# Designing a minibinder for a plant glycosyl transferase family 28 domain

The target is a glycosyl transferase family 28 C-terminal domain-containing protein from land plants (Embryophyta), and the sequence used may be just one domain of it.

Target sequence: MEDGENDGKRLVFVTVGTTSFDALVKAVVSENVKEELHKRGYTHLLIQMGRGIYSPPKCDGADGSLAVDYFTFSSSIADYIRSASLVISHAGSGSIFETLKLGKPLIVVVNEDLMDNHQCELAEELEERKHLYCARPHTLHQTLTKMELESLVRYTPGDGTPVARIIDRFLGFPDD

The starting binder has 71 residues: GPSAVELMTEEEREELGELVYIWLDSGEEEDKLAARDYAKELGFSEEEFMDYARDVFLYMMGYPVPWLSSR

Folding the sequences together gives this model.
């Protein structure tokens, strides 16, 4: 079933927002992850590395391999999310909900170095509800091999009632 | 008297909203302090700031929050 194709491009958009998360950047450009993405038919890997200091190798994909590029910040990541066939994101609430509202498949990679770990709770609750897959940098490849993106459930407002409780705890509101 | 939220110009709403969004997305204390310091300059109490942050978060989740809608 052919639609007006975007020249065969199938983009994986990776974002750490404005944070520093070199472990995620290193994980997505590892050989086994790139091989799995390529096997699944993705053609481009674009990484927003934020404040990170690790610069992944660029690849233009001219030999038919996965093209890889990166940038630090953009005034509008929504366009990248809208263009993506898959989003791999840090556990930032903004990145998560922008992606879910646009109905894009989402893998959230948790940064275990975060002190209060509220981002892990958020990602796990949404995974429990089948809205996304949750991984860590060292388990990302395993998630990619086992995932069934077509089984994900579309997020709608109202599905986030248990998430609202986690948010209230993060912000310090009374827990009733 | 009018609350700090009621007194904000549109430009102030956009700037504070962006600072709070960055904090909620990063989870980092330095981003919280940047947002809180700006809110304090605008006359927010700590309670008003935390209520505003909750409203930004609801907006991020997809709930309507009219004073946070872009034009």
């Amino acid at each position: 079933m052919e639609d007006g194709e975007n020249d065969g491009k199938r983009l994986v958009f990776v974002t750490v927002g404005t944070t520093s998360f070199d472990a995620l950047v290193k994980a997505v450009v590892s050989e086994n992850v790139k091989e799995e993405l390529h096997k699944r038919g993705y053609t481009h890997l674009l990484i927003q590395m934020g404040r990170g200091i690790y610069s992944p190798p660029k690849c233009d994909g001219a030999d038919g391999s996965l093209a890889v590029d990166y940038f630090t910040f953009s005034s509008s990541i929504a366009d990248y999310i809208r263009s993506a066939s898959l989003v791999i994101s840090h556990a930032g609430s903004g990145s998560i909900f922008e992606t879910l509202k646009l109905g894009k498949p989402l893998i959230v990679v948790v940064n275990e170095d975060l002190m209060d770990n509220h981002q892990c709770e958020l990602a796990e609750e949404l995974e429990e509800r089948k809205h996304l897959y949750c991984a860590r940098p060292h388990t990302l490849h395993q998630t990619l091999t086992k995932m069934e993106l077509e089984s994900l459930v579309r997020y709608t407002p109202g599905d986030g009632t248990p998430v609202a409780r986690i948010i209230d705890r993060f912000l310090g509101f009374p827990d009733d | 008297g009018p609350s700090a939220v009621e007194l904000m110009t549109e430009e102030e709403r956009e700037e504070l909203g962006e600072l709070v969004y960055i904090w909620l997305d990063s989870g980092e204390e330095e981003d919280k302090l940047a947002a809180r310091d700006y809110a304090k300059e605008l006359g927010f109490s700590e309670e008003e700031f935390m209520d505003y942050a909750r409203d930004v978060f609801l907006y991020m989740m997809g709930y309507p929050v009219p004073w946070l809608s872009s034009r």

The site includes the target's helix around Ser93 to Lys101, the loop leading into it, and a second helix around Val163 to Asp168 with its flanking loops. The binder meets it mainly through helices 1 and 3.

All structures here are computed, so read every effect on binding as a prediction rather than a measurement. Each round mutates the parent sequence, meaning the best design so far, and is compared with it.

## Round 1: D31E

The sequence containing D31E is predicted to bind the target far more loosely. Asp31, in binder helix 2, only grazes the target's Arg51. Glutamate keeps the charge and adds one methylene group, yet the variant has no reliable docked structure. So marginal a contact does not explain so large a loss. The parent sequence is unchanged.

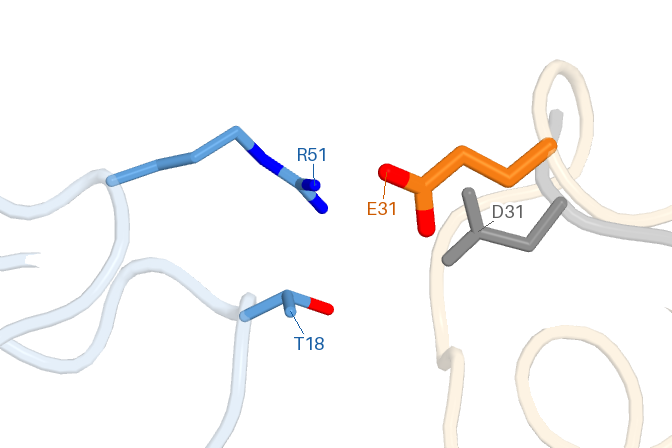
D31E near the target's Thr18 and Arg51, with the old side chain in gray, the new one in orange and target residues in blue. Only one of the repeated predictions is pictured each time, with dashes for its possible hydrogen bonds; a bond that most other predictions lack is treated as absent in the text.

## Round 2: M60I

With M60I, the binder is predicted to hold the target more firmly. Met60, in binder helix 3, rests against the target's Ser93. Isoleucine rests against Phe97 instead and keeps the backbone hydrogen bond to the target's Lys101. An aromatic ring is probably a better partner than a small polar serine for a compact hydrophobic side chain. M60I joins the parent sequence.

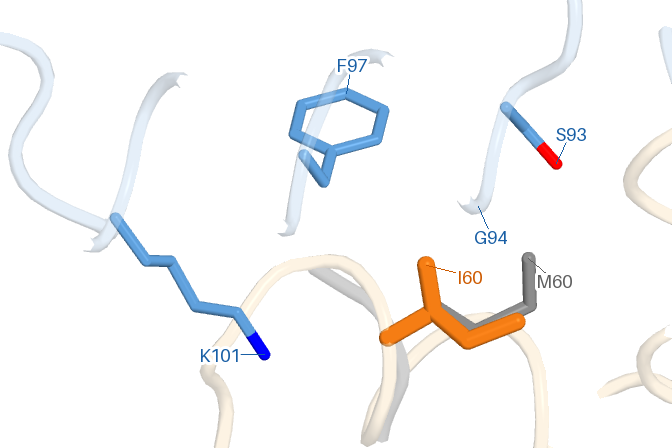
M60I with the target's Ser93, Phe97 and Lys101.

## Round 3: Y21M, W23M, L24N and G27N

Together, Y21M, W23M, L24N and G27N are expected to weaken binding greatly. In binder helix 1, Tyr21 hydrogen-bonds to the target's Gly94 backbone and Glu98, Trp23 lies against Leu171, and Leu24 against Phe170. The binder's Gly27, in the next loop, brushes the target's Gln119. The variant cannot be placed with confidence. Losing aromatic rings and making a hydrophobic contact polar could both hurt, but the effects cannot be separated. The set is discarded.

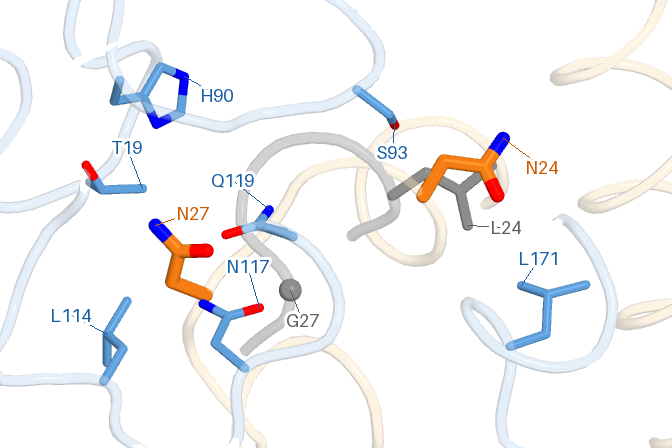
L24N and G27N near the target's Ser93, Leu114 and Gln119.

## Round 4: S26Y

The S26Y mutant is classed as affinity-reducing in the prediction. Ser26, at the end of binder helix 1, makes a backbone hydrogen bond to the target's Gln119. Tyrosine lies against the target's Thr19, His90 and Gln119, but the binder's adjacent Asp25 loses its hydrogen bonds to His90 and Gln119. The bulky ring may crowd this polar region. Ser26 stays.

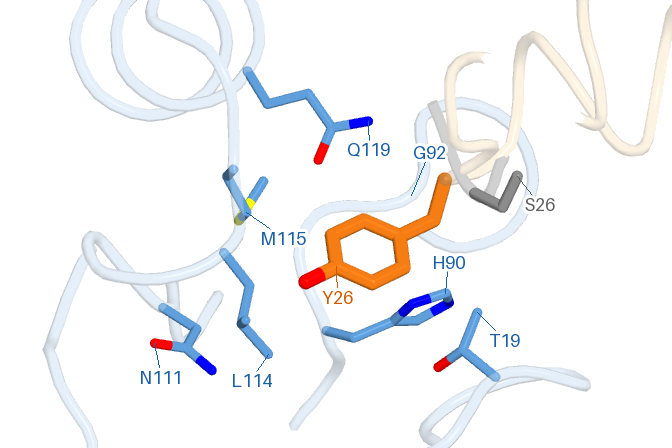
S26Y among the target's Thr19, His90 and Gln119.

## Round 5: S26H

For the S26H variant, the predicted strength of binding shrinks. Histidine trades serine's backbone bond to the target's Gln119 for a hydrogen bond to Thr18 and contact with Thr18 and Thr19. The binder's Asp25 loses its bond to the target's His90, and its Glu28 loses a salt bridge to Arg51. Farther away, the binder's Tyr63 switches backbone partners from the target's Gly158 to Pro157. Again, a ring here seems to disturb more than it adds, and the mutation is dropped.

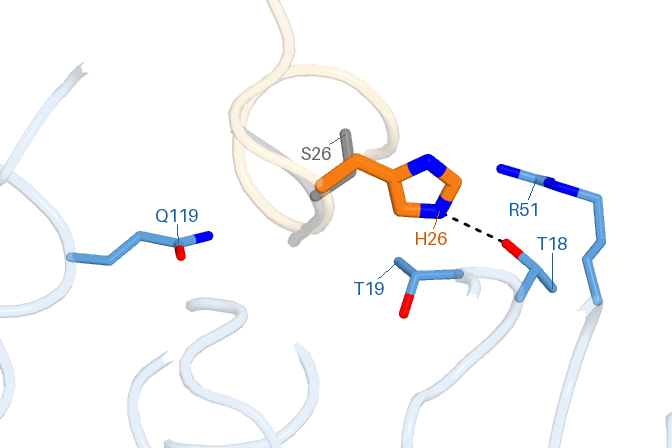
S26H with the target's Thr18, Thr19, Arg51 and Gln119.

## Round 6: R54M

The sequence containing R54M is predicted to bind more loosely. Arg54, in binder helix 3, forms a salt bridge with the target's Asp168 while lying against Leu171. Methionine reaches the target's Ile167, Leu171 and Phe173 but cannot pair with a charge. The distant salt bridge from the binder's Glu28 to the target's Arg51 also disappears. The added hydrophobic contact apparently does not repay the lost charge pairing, and Arg54 is retained.

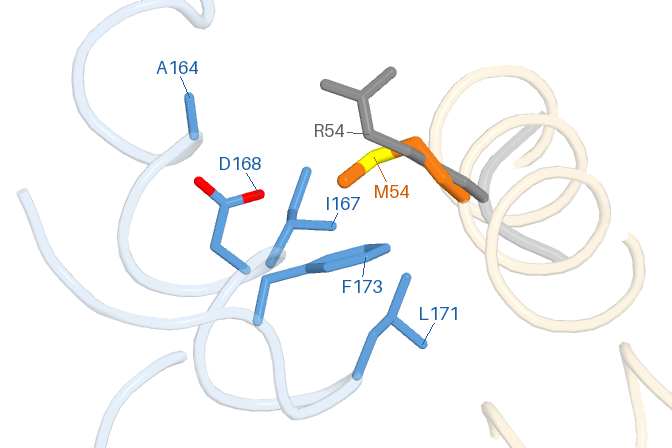
R54M with the target's Ile167, Asp168, Leu171 and Phe173.

## Round 7: L24T and G27T

With L24T and G27T, the modelled binder holds the target far less firmly. In the parent sequence, Leu24 touches the target's Phe170 and bonds through its backbone to Ser93, while Gly27 hardly reaches Gln119. No dependable binding position emerges for the variant. Threonine branches close to the backbone, so it may suit neither the helix at 24 nor a loop that could need glycine's flexibility at 27. Neither mutation is kept.

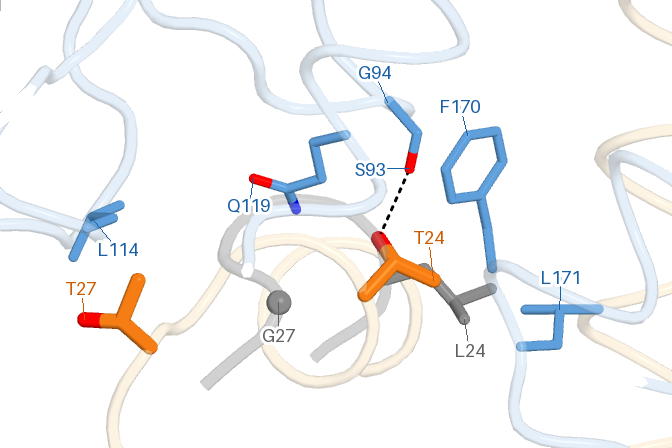
L24T and G27T near the target's Ser93, Gln119 and Phe170.

## Round 8: Y21G, E28D, Y59F and M61P

The combination of Y21G, E28D, Y59F and M61P is expected to weaken binding severely. It removes the binder's Tyr21 ring from the target's Gly94 and Glu98, and shortens the acid that pairs with Arg51. In binder helix 3, it alters Tyr59, whose backbone bonds to the target's Lys101, and Met61, which lies against Phe97 and Val163. The variant's placement is uncertain. Glycine and proline both tend to destabilize helices, a plausible but unisolated cause. The parent sequence stands.

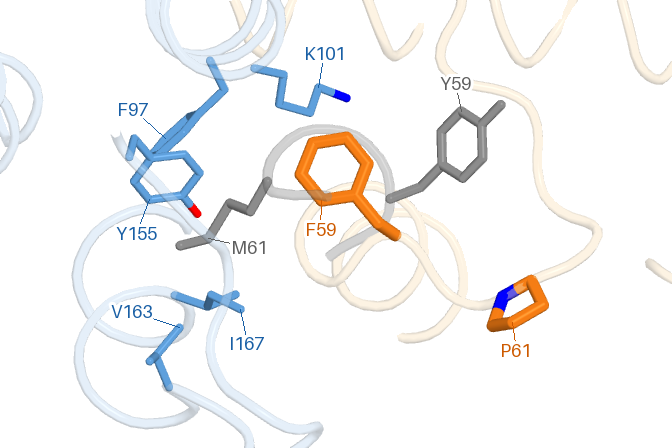
M61P and Y59F near the target's Phe97, Lys101 and Val163.

## Round 9: D25E and I60Y

The D25E and I60Y double mutant is predicted to be strongly affinity-reducing. The binder's Asp25 hydrogen-bonds to the target's His90 and Ser95 and to the backbone of Gly94 and Ser95. Backbone amides at the start of a helix make a good seat for a carboxylate, which glutamate may overshoot. Tyrosine may also be too large for the place Ile60 occupies against the target's Phe97. With no trustworthy complex, either could be responsible, and both are dropped.

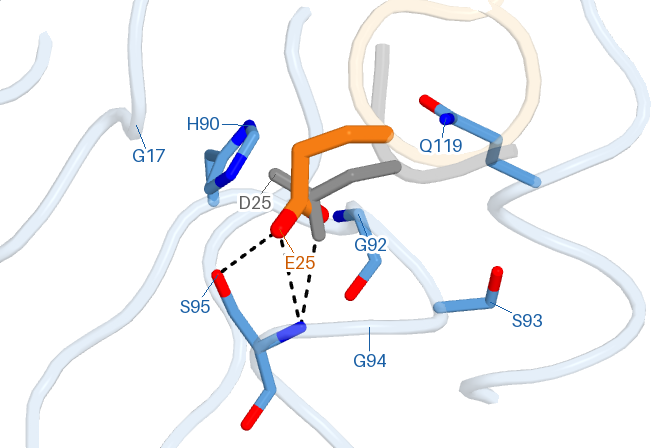
D25E beside the target's His90, Gly94 and Ser95.

## Round 10: L24I, A53M, Y59W and M61Y

For the variant with L24I, A53M, Y59W and M61Y, computed binding strength falls sharply. The binder's Ile24 lacks leucine's contact with the target's Phe170 and its backbone bond to Ser93. Met53, like alanine, only skims the target's Leu171. Tyr61 gains hydrogen bonds to the target's Ser93 and Gly158 but leaves Phe97, and binder positions 59 and 60 both lose their backbone bonds to Lys101. Larger rings may push the end of helix 3 out of place, though no single mutation can be blamed. None is carried forward.

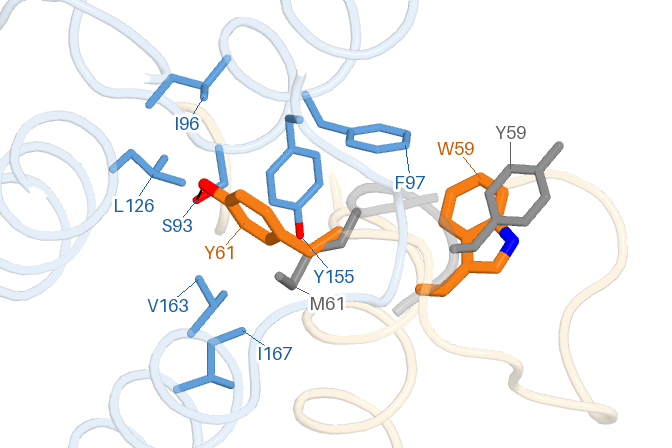
M61Y and Y59W with the target's Ser93, Phe97, Tyr155 and Val163.

## Round 11: D25H, S26T, E28W and L58W

The sequence containing D25H, S26T, E28W and L58W is predicted to bind much more loosely. It loses the binder acids that engage the target's Gly94, Ser95 and Arg51, adds a methyl group at 26, and enlarges Leu58, which lies against the target's Ile167. No convincing docked arrangement results. Replacing short polar anchors with rings is a likely cause, but the set says little about any one member. It is discarded.

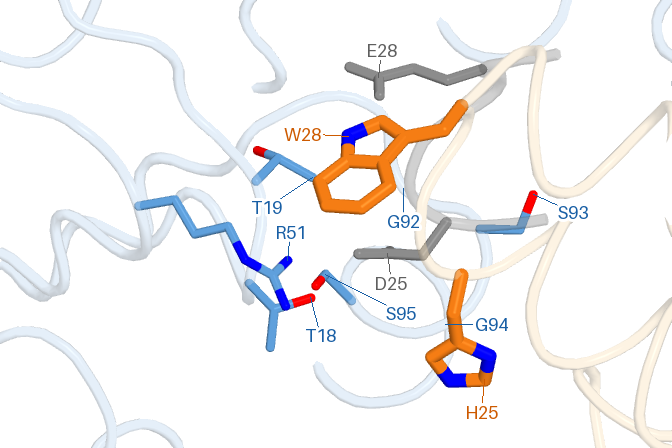
D25H and E28W near the target's Arg51, Gly94 and Ser95.

## Round 12: L24K and G27K

With L24K and G27K, the binder is expected to hold the target much less firmly. The binder's Lys24 lies along the target's Phe170 and Leu171 and bonds to the Phe170 backbone, while Lys27 reaches Leu114. Between them, Asp25 gives up its bonds to the target's His90 and Ser95 and turns to Ser93. The lysines put charge beside hydrophobic residues and seem to unseat the aspartate. The parent sequence keeps Leu24 and Gly27.

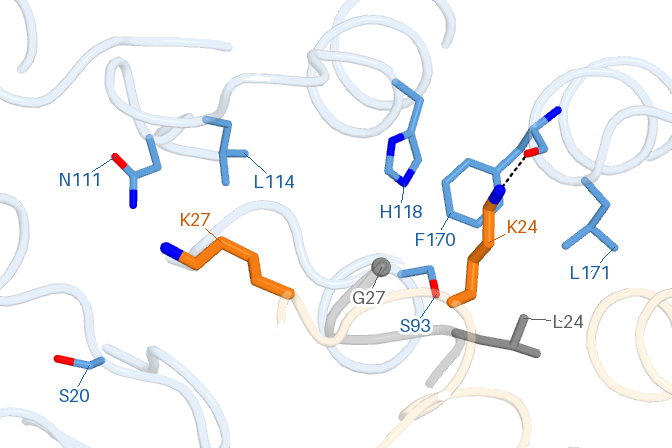
L24K and G27K with the target's Ser93, Leu114, Phe170 and Leu171.

## Round 13: S26D, A53L, F57H and Y63K

S26D, A53L, F57H and Y63K together are expected to weaken binding. In the parent sequence, Phe57 lies against the target's Ser93, Ile167 and Phe170, and Tyr63 against Pro157 and Gly158. Ser26 bonds to the target's Gln119, and Ala53 brushes Leu171. The variant docks differently, with none of the new residues in lasting contact. A more polar residue at 57 may suit the hydrophobic patch poorly, though the changed docking obscures individual effects. The set is not kept.

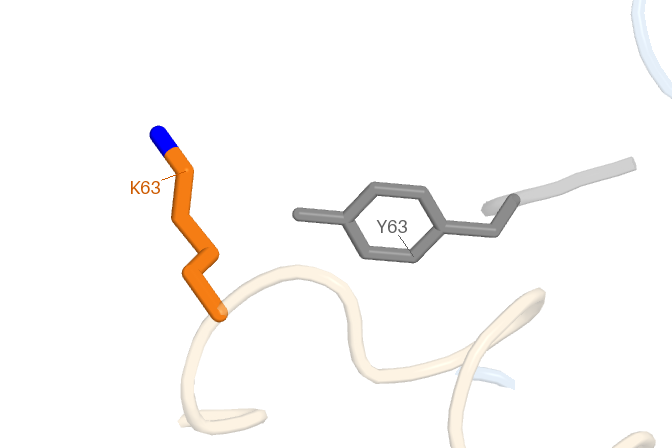
Y63K, with no target residue close enough to be drawn.

## Round 14: E46K and Y52F

The E46K and Y52F double mutant is classed as affinity-enhancing in the prediction. Both positions are in binder helix 3, and neither touches the target consistently before or after, so contacts do not explain the gain. Reversing a charge on this acidic binder might improve its electrostatics, or removing a hydroxyl might help its own packing. Both mutations enter the parent sequence.

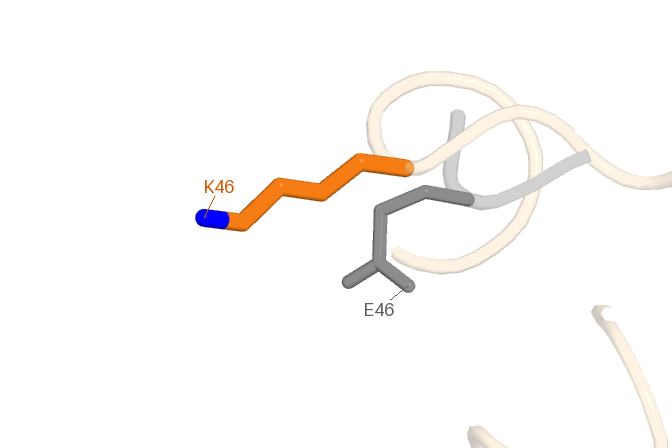
E46K, with no target residue within drawing range.

## Round 15: S26T, F49Y, F57L and Y63Q

For the variant with S26T, F49Y, F57L and Y63Q, predicted binding strength grows. The binder shifts on the target. Thr26 trades serine's bond to the target's Gln119 for contact with Thr19, and Tyr49 reaches Leu171 and Phe173, where phenylalanine made no lasting contact. Leu57 keeps the target's Ile167, exchanging Ser93 and Phe170 for Ala164. Gln63 bonds to the target's backbone at Gly160 as well as Gly158, whose exposed peptide groups suit an amide.

The binder's Trp23 also gains the target's His118 and Phe170, while Leu24 leaves Phe170 and adds a backbone bond to Ser93. Asp25 loses the target's His90, so that bond appears dispensable. The gain belongs to the whole set, which joins the parent sequence.

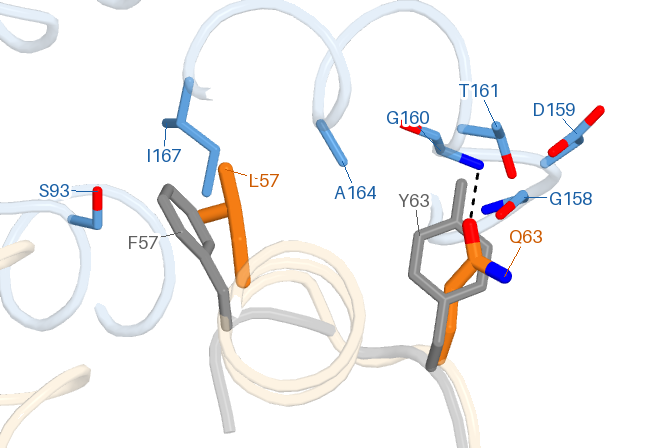
Y63Q and F57L with the target's Gly158, Gly160, Ala164 and Ile167.

## Round 16: W23F, Y49L, M61F and Q63F

The sequence containing W23F, Y49L, M61F and Q63F is predicted to bind far more loosely. It shrinks the binder side chains covering the target's His118, Phe170, Leu171 and Phe173. It also puts a rigid ring where flexible Met61 meets the target's Phe97 and Val163, and removes the amide facing Gly158 and Gly160. The variant has no credible placement, and any of these changes could contribute. All are dropped.

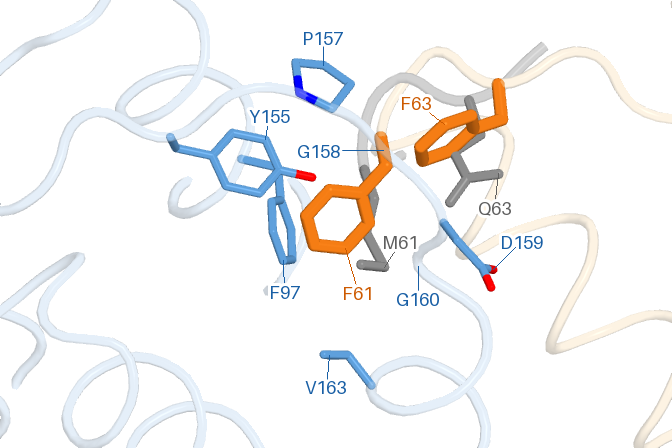
M61F and Q63F near the target's Phe97, Gly158, Gly160 and Val163.

## Round 17: D25F and Q63K

With D25F and Q63K, the binder's predicted hold on the target is far weaker. Phenylalanine cannot reproduce Asp25's hydrogen bonds to the target's Gly94 and Ser95 backbone. Lysine can donate hydrogen bonds but, unlike Gln63, cannot accept them from the target's glycine-rich loop. The docking becomes unreliable, perhaps because separate polar anchors change at once. The parent sequence stays.

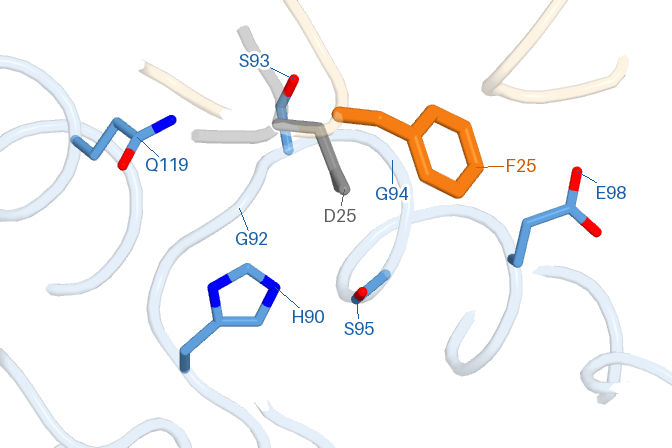
D25F beside the target's Gly92, Gly94 and Ser95.

## Round 18: L24F, R36E, K46S and Y59K

L24F, R36E, K46S and Y59K together are expected to weaken binding greatly. The binder's Phe24 lies against the target's Ser93 and Phe170 rather than His118 and Ile167, and Lys59, like tyrosine, scarcely meets Lys101. In the parent sequence, Arg36 bonds to the target's Gly172 backbone, Lys46 now pairs with Asp175, and both touch Phe173. Glu36 and Ser46 lose all of this, and the binder's Lys32 and Lys40 also leave the target's Leu171 and Phe173. Losing positive charge near the target's acidic tail plausibly contributes, and a new bond from the binder's Gln63 to Tyr155 does not compensate. The set is discarded.

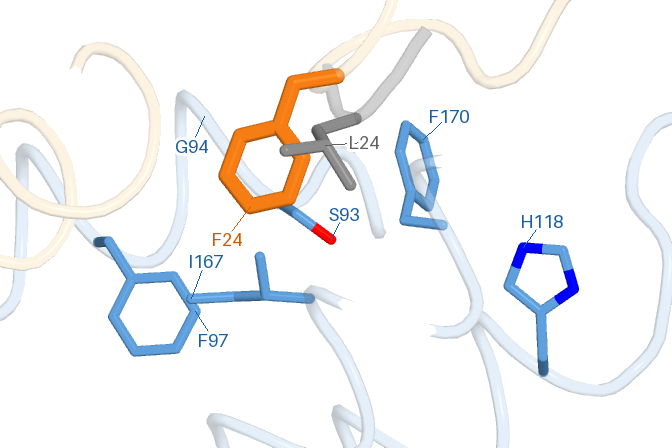
L24F among the target's Ser93, His118, Ile167 and Phe170.

## The resulting design

The best design comes from round 15 and carries S26T, E46K, F49Y, Y52F, F57L, M60I and Y63Q. It is predicted to bind far better than the start, with a confidently modelled interface.

Final sequence: GPSAVELMTEEEREELGELVYIWLDTGEEEDKLAARDYAKELGFSKEEYMDFARDVLLYIMGQPVPWLSSR

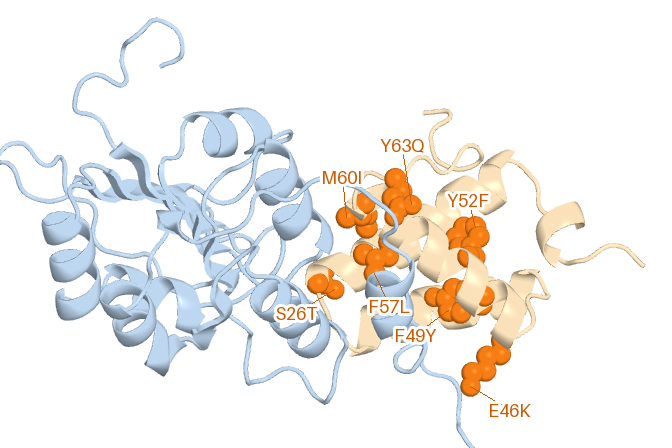
The final complex, with the target in pale blue, the binder in pale orange and side chains that differ from the start as orange spheres.

## What this target wants from a binder

The predictions favor a short acid at binder position 25, seated on the target's Gly94 and Ser95 backbone, with leucine at 24 and a small residue at 26. Every variant replacing Asp25 or Leu24 fares much worse in the models, although each carries other mutations too.

They also favor hydrophobic cover along the target's Phe97, Val163, Ala164 and Ile167, supplied by the binder's Leu57, Leu58, Ile60 and Met61. The binder's aromatic Trp23 and Tyr49 cover the target's Phe170, Leu171 and Phe173. Around these, the favored design pairs Arg54 with the target's Asp168, sets Arg36 and Lys46 against its tail, and offers Gln63 to the backbone at Gly158 and Gly160. Of these choices, only Ile60 and Arg54 are supported by single-mutation comparisons.

The predictions disfavor rings at binder position 26, methionine in place of Arg54, and even the modest lengthening of Asp31. Less certainly, they argue against replacing Gly27 or putting rings or proline at 61. New contacts are a poor guide on their own, since several variants gain them and still lose predicted affinity.